Substitutions in a minibinder against a CARD domain-containing protein

The target is a CARD domain-containing protein from Testudinoidea, possibly represented here by a single domain.

Target sequence: FRHSLTILLNPAGSGGKGQQPEPSDSATGKEEEHFVDRYRVQLIERTTPVEPILDLLHGTVLDNEQYQTIRSGSTSQEKMRKLYQLMPSWNKKCKDQFYEALKAKNRFLIEDLEGN

Starting binder sequence: SPPLSPEELARLKRQERYFNMVNEMMEDLLRRAAQYHNGEISLRETLRQVRRIERRAQRLFRLAADFPSVRRSVRLVFEFVDMAKEIIYAQMN

Predicted complex (target, then binder):
Amino acid sequence: FRHSLTILLNPAGSGGKGQQPEPSDSATGKEEEHFVDRYRVQLIERTTPVEPILDLLHGTVLDNEQYQTIRSGSTSQEKMRKLYQLMPSWNKKCKDQFYEALKAKNRFLIEDLEGN
Amino acid sequence: SPPLSPEELARLKRQERYFNMVNEMMEDLLRRAAQYHNGEISLRETLRQVRRIERRAQRLFRLAADFPSVRRSVRLVFEFVDMAKEIIYAQMN
Repeated sequence: FRHSLTILLNPAGSGGKGQQPEPSDSATGKEEEHFVDRYRVQLIERTTPVEPILDLLHGTVLDNEQYQTIRSGSTSQEKMRKLYQLMPSWNKKCKDQFYEALKAKNRFLIEDLEGN
Repeated sequence: SPPLSPEELARLKRQERYFNMVNEMMEDLLRRAAQYHNGEISLRETLRQVRRIERRAQRLFRLAADFPSVRRSVRLVFEFVDMAKEIIYAQMN
């Protein structure tokens, strides 16, 4: 977010530093905690609205029964808790898809957690 | 999951509304910056919109007196508003 804002407000292609390179070497043999596991508490508290995220996961990560059960939550926090109850059964691909859905629908929150 | 009391439910719904307002302010800030970048609005109009966002954030900060996590997010909005102003002022001389 900070990087995007700096670029957009500076017409001459400001000297703002690009995003930090992500380490691409996850093949070191170490198990790393996934972003969505690391930030579980903050994601449950701060993610809203949840339904657009569920829509992106429907049919890939979530079957129809799971989708409807999570949508039945009365608050965003309850929906997120229901979603996280499924997470122990998810492989890395499922968690990656959830991360991308969060990034697509709540980019400020995700950039805040990643950068600061 | 355990049932929420009416008071707990009302508090969570208010917190949800407040986080939605934070998200809307941040999206608006980025949208106005994009409009300026694309030549759709002037630098002065961009500053006006940034100040309007600042006033919205100030009001939310007061409303969220009992919501520390919301207040932390609003302080971040103030940081981005200040950054935007600094960049804009540097171009205005």

All structures and binding effects below are model predictions, and experiments might show something different.

Trial 1. E27L brings a predicted loss against the starting design, which remains the incumbent. Glu27, in the binder's first helix, forms a salt bridge with the target's Arg107. Leucine cannot pair with that charge, which may explain the loss, but the variant's placement is too uncertain to show its contacts.

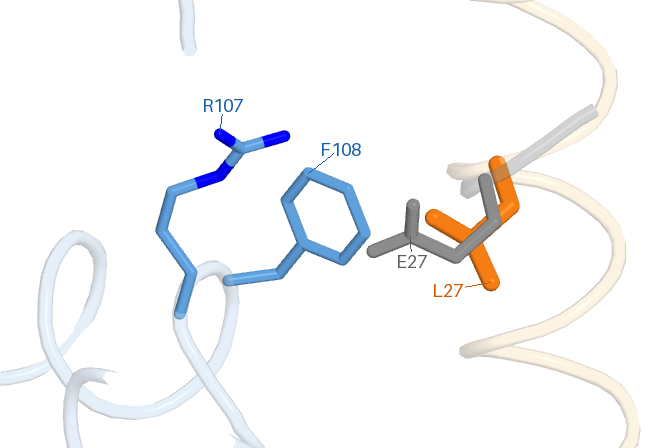
E27L beside target Arg107 and Phe108, with the old side chain gray, the new one orange and target residues blue. Here and below, any dashes link polar atoms that lie close in one sampled model; the text counts only contacts that most of the models share.

Trial 2. Q15S is predicted to be tolerated, and the incumbent stands. Gln15 in the first helix hydrogen-bonds to the target's Glu45 and Gln77. The shorter serine keeps no steady contact, while binder Glu16 comes to rest against target Thr75. The glutamine's two bonds appear dispensable in this setting.

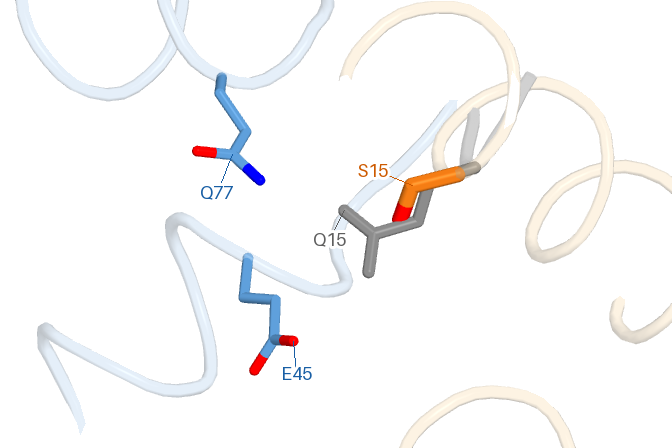
Q15S with target Glu45 and Gln77.

Trial 3. Q15Y is predicted to be damaging and is dropped. With tyrosine replacing the glutamine that bonds to target Glu45 and Gln77, the model finds no reliable binding arrangement. Since serine gives up those bonds harmlessly, the bulk of the ring is the likelier problem.

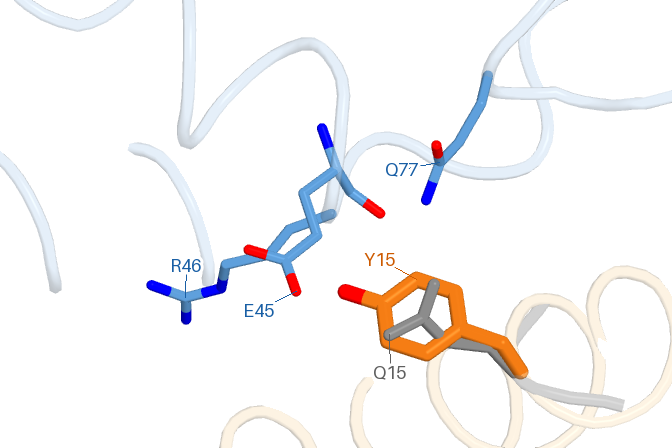
Q15Y laid onto the earlier design's pose, with target Glu45, Arg46 and Gln77.

Trial 4. L30I makes no appreciable predicted difference, so leucine stays. In the first helix, Leu30 lies against the target's Phe1, Ser4 and Leu8, whereas isoleucine meets Phe1, Leu5 and Leu8. This largely hydrophobic surface seems to accept either branching pattern in a side chain of that size.

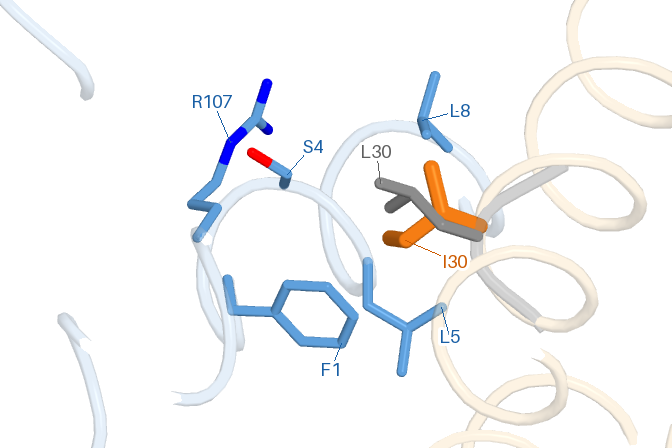
L30I among target Phe1, Ser4, Leu5, Leu8 and Arg107.

Trial 5. L76A+E79Y is predicted to be neutral, and neither substitution is kept. Both lie in the binder's third helix. Leu76 covers the target's Phe108 and Asp112, while alanine only grazes Asp112. At position 79, tyrosine turns glutamate's marginal contact with target Arg2 into close packing. One change may offset the other, or both may matter little.

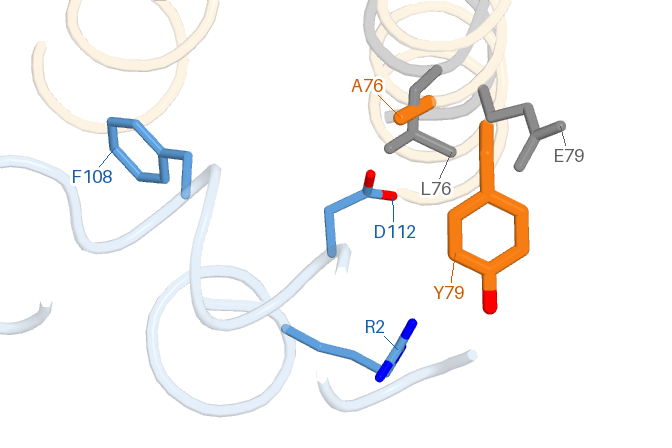
L76A+E79Y with target Arg2, Phe108 and Asp112.

Trial 6. Q15F+H37N produces a large predicted loss and is discarded. In the incumbent, Gln15 bonds to target Glu45 and Gln77, while His37, farther along the first helix, touches target Leu8 and hydrogen-bonds to its backbone. The variant cannot be positioned with confidence. The earlier tyrosine result casts suspicion on a ring at 15, but Asn37 may also contribute.

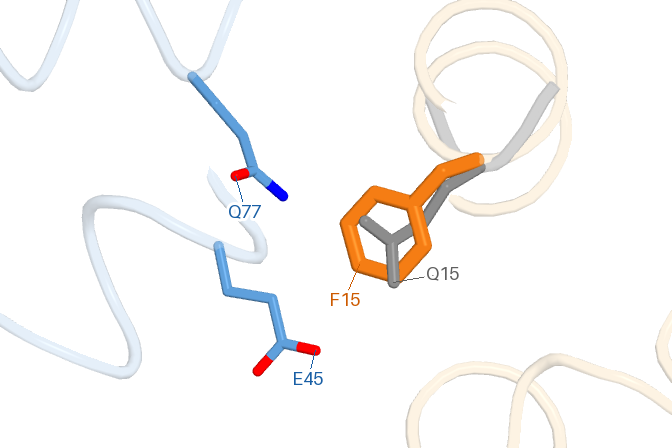
Q15F laid onto the earlier design's pose, with target Glu45 and Gln77.

Trial 7. F19W is predicted to stabilize the complex, and the variant becomes the incumbent. Phe19 in the first helix rests on the target's Glu45 and Arg46. Tryptophan keeps both contacts and adds a hydrogen bond to Glu45, and binder Gln15 now presses against Glu45 too. A broad ring bearing a donor plausibly suits these long, charged side chains. The gain comes even though binder Asn20 loses its contacts with target Thr48, and binder Leu76 its contact with target Asp112.

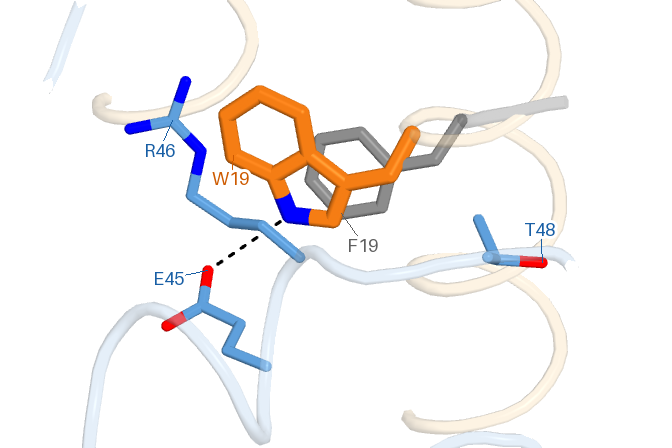
F19W with target Glu45, Arg46 and Thr48.

Trial 8. S69R+A84V gives a predicted gain, and both third-helix substitutions are carried forward. Ser69 hydrogen-bonds to target Glu45, whereas arginine lies against it and forms a salt bridge. Ala84 hardly reaches the target's Leu5 and Leu9, but the larger valine contacts both. Meanwhile, binder Ala34 loses contact with target Leu8. Charge pairing and fuller hydrophobic packing are both plausible causes, and the trial does not separate them.

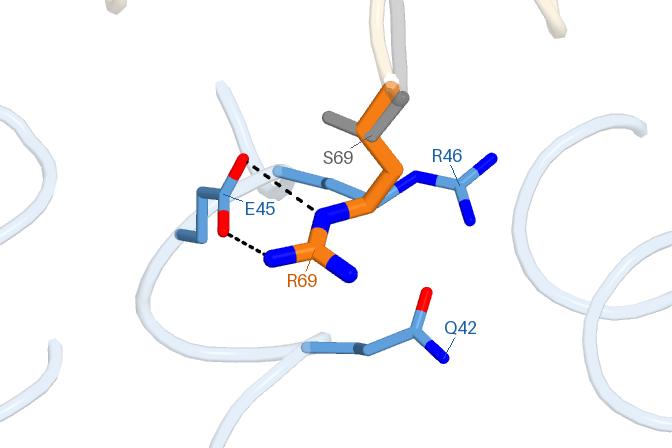
S69R with target Gln42, Glu45 and Arg46.

Trial 9. M83E is predicted to be tolerated, leaving the incumbent in place. Met83 in the third helix spans the target's Arg2 and Leu5. Glutamate gives up Leu5 but stays against Arg2 and forms a salt bridge with it, while binder Val22 loses target Phe108. The new ion pair may roughly compensate for the lost nonpolar contacts.

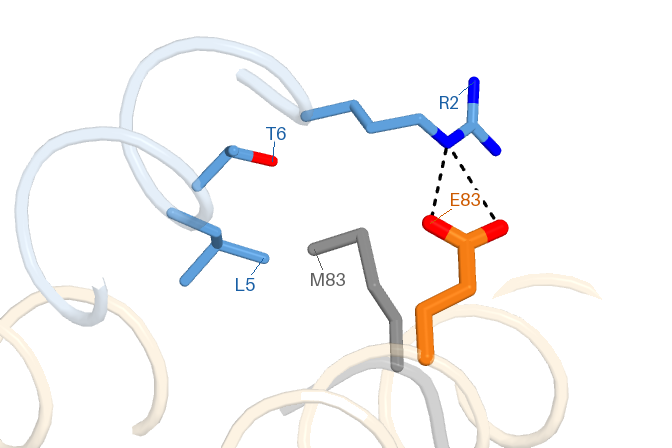
M83E with target Arg2, Leu5 and Thr6.

Trial 10. K13E leaves the binder less likely to bind, by the model, so lysine is retained. Either residue at this first-helix position only brushes the target's Thr75, and binder Asn20 even regains its packing and hydrogen bond with target Thr48. The contacts do not explain the loss.

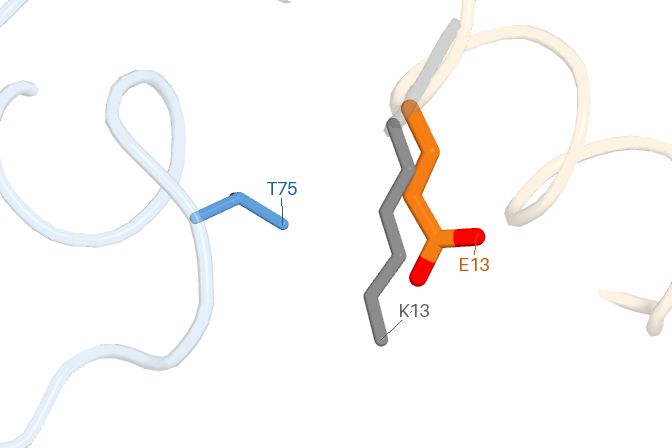
K13E near target Thr75.

Trial 11. W19Y is predicted to destabilize the complex, and tryptophan stays. Tyrosine likewise lies on the target's Glu45 and Arg46 and hydrogen-bonds to Glu45. Binder Gln15 loses its own bond to Glu45, while binder Asn20 returns to target Thr48. With phenylalanine and tyrosine both trailing tryptophan, the size or geometry of the indole ring seems to matter beyond simply supplying a donor.

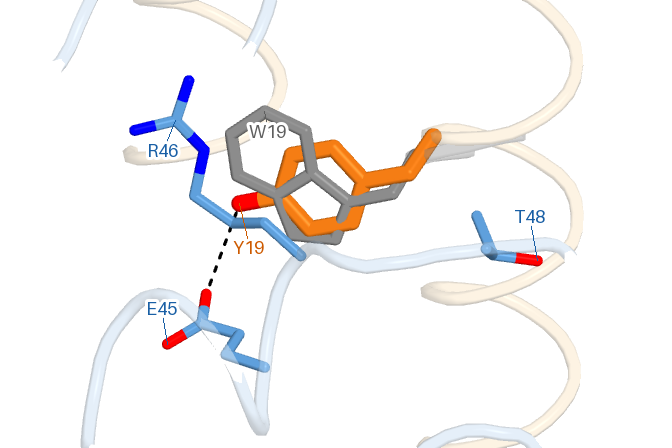
W19Y with target Glu45, Arg46 and Thr48.

Trial 12. E16Q results in a predicted loss and is set aside. Glu16 in the first helix touches the target's Thr75 and Ser76 and hydrogen-bonds to both the backbone and side chain of Ser76. Glutamine preserves the Ser76 interactions but loses Thr75. Ser76 lies at the start of a helix, where a negative charge is generally favorable, so the missing charge may be the cost.

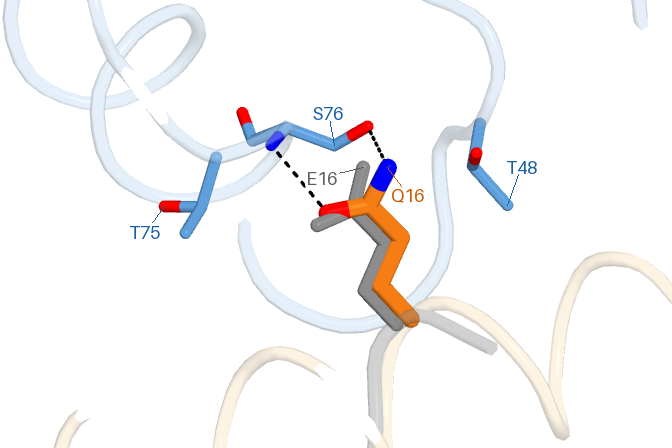
E16Q with target Thr48, Thr75 and Ser76.

Trial 13. E16L+L30A is predicted to be severely damaging, and the incumbent holds. Leucine cannot make Glu16's hydrogen bonds to target Ser76, and alanine offers much less surface than Leu30, which in the incumbent contacts target Phe1 and Leu5. No dependable model of the complex emerges. Two separate parts of the interface may be weakened at once, though the share of each is unknown.

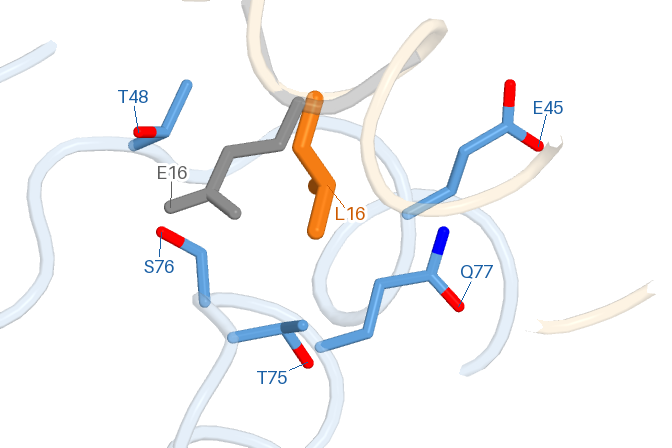
E16L laid onto the earlier design's pose, with target Glu45, Thr48, Thr75, Ser76 and Gln77.

Trial 14. I87V has little predicted effect and is not adopted. Both residues reach target Leu9 from the third helix, so isoleucine's extra carbon appears unnecessary. Elsewhere, binder Ala34 regains target Leu8 and binder Glu79 forms a salt bridge with target Arg2, while binder Val22 leaves target Phe108.

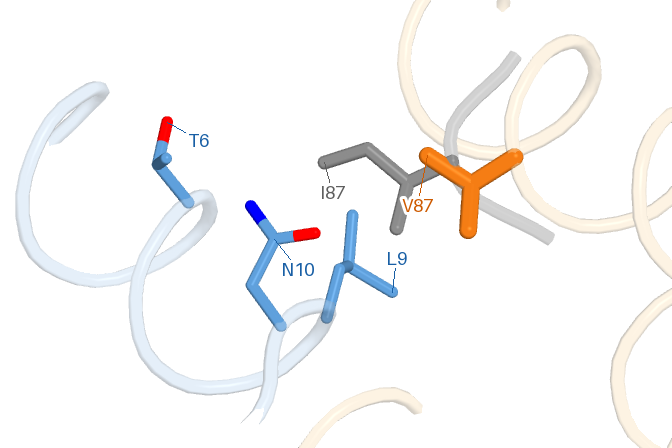
I87V with target Thr6, Leu9 and Asn10.

Trial 15. Y36Q is predicted to be tolerated, and the incumbent is unchanged. Tyr36 in the first helix leans on the target's Leu9, whereas glutamine only skims Leu8 and Leu9. Binder Val22 again loses target Phe108. The ring seems to add little, perhaps because binder Val84 and Ile87 also cover Leu9.

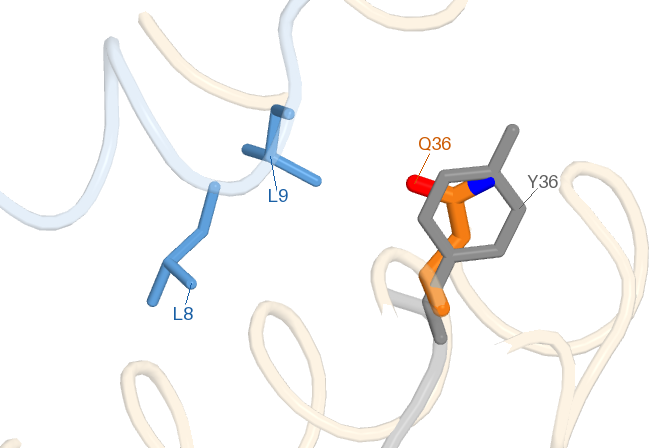
Y36Q with target Leu8 and Leu9.

Trial 16. L12E yields a large predicted gain, making this variant the incumbent. Leu12, early in the first helix, has only slight contact with target Gln77. Glutamate fits against the target's Thr75 and Gln77, hydrogen-bonds to Thr75 and forms a salt bridge with Arg81, and the binder's backbone here bonds to Gln77. Binder Glu16 loses its bond to the side chain of target Ser76, and binder Val22 its contact with target Phe108. The likely benefit is that an underused hydrophobic residue gives way to one matching a polar site with a positive charge.

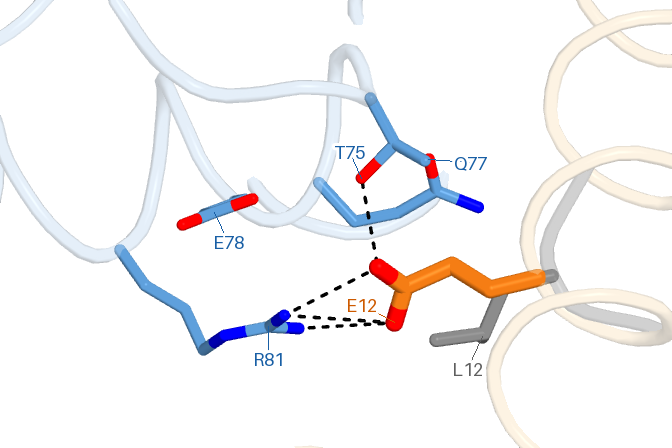
L12E with target Thr75, Gln77, Glu78 and Arg81.

Trial 17. N20K is predicted to be neutral, so asparagine remains. From the first helix, Asn20 scarcely meets the target's loop residues Thr48 and Pro49, while the longer lysine settles against Thr48. Binder Glu16 recovers its side-chain bond to target Ser76, but binder Asn23 loses a bond to the backbone of target Arg46. Here, as earlier, contact between position 20 and Thr48 comes with no predicted advantage.

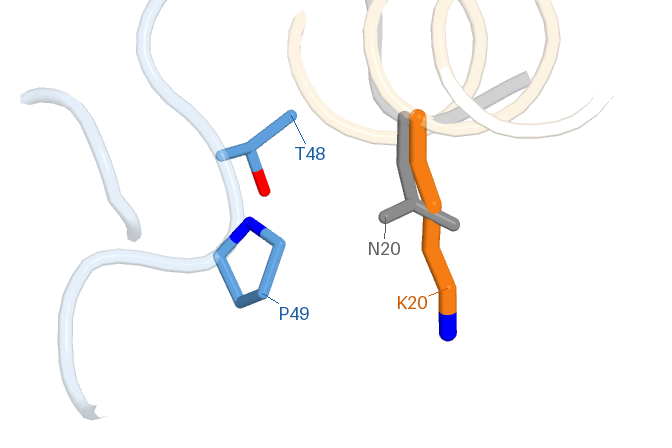
N20K with target Thr48 and Pro49.

Trial 18. H37R leaves predicted binding about the same and is not carried forward. Arginine keeps histidine's packing against target Leu8 but exchanges the hydrogen bond to that residue's backbone for bonds to the backbone of target Asn10 and Pro11. Binder Leu29 loses contact with target Leu5. This stretch of backbone apparently accommodates donors of different reach.

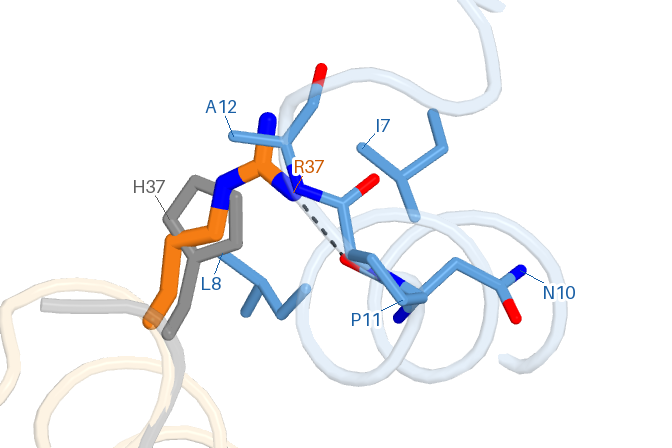
H37R with target Ile7, Leu8, Asn10, Pro11 and Ala12.

The best design overall is the incumbent from trial 16. It carries L12E+F19W+S69R+A84V and represents a large predicted gain over the start, with a confidently modelled interface.

Final binder sequence: SPPLSPEELAREKRQERYWNMVNEMMEDLLRRAAQYHNGEISLRETLRQVRRIERRAQRLFRLAADFPRVRRSVRLVFEFVDMVKEIIYAQMN

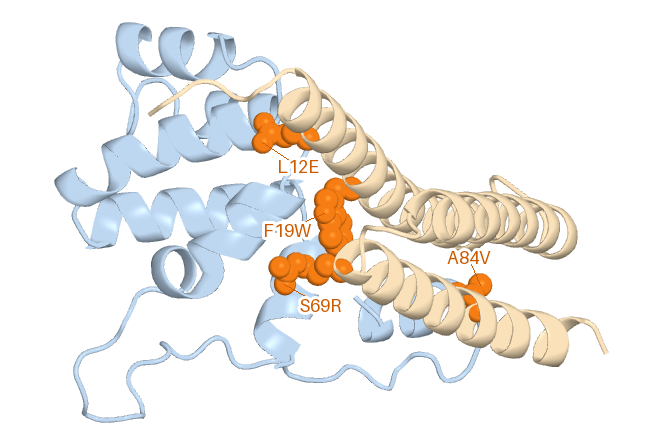
The whole final complex, with the target pale blue, the binder pale orange and side chains that differ from the start as orange spheres.

The predictions favor a binder that matches three regions of this target. At the target's Thr75, Ser76, Gln77 and Arg81, they favor glutamates at binder positions 12 and 16, which supply hydrogen bonds and, from 12, a salt bridge. At the target's Glu45 and Arg46, they favor tryptophan at 19 over the smaller aromatics, with glutamine or serine at 15. Arginine at 69 pairs with Glu45, although its gain is seen only together with valine at 84.

The target's Phe1, Leu5, Leu8, Leu9 and Phe108 form the third, hydrophobic region. In the final model it is covered chiefly by binder Met26, Leu29, Leu30, Ala33, Leu76, Phe80, Met83, Val84 and Ile87, with His37 and Gln91 bonding to the target backbone at its edge. Similar aliphatic residues are tolerated at 30 and 87, and positions 20, 36, 37 and 83 each accept a different side chain without predicted benefit.

The predictions argue against an aromatic ring at 15, removal of the charge at 16, glutamate at 13 and leucine in place of Glu27, even though the final model shows no steady target contact at 27. Asparagine at 37 and alanine at 30 remain in doubt, since each appears only in a damaging pair.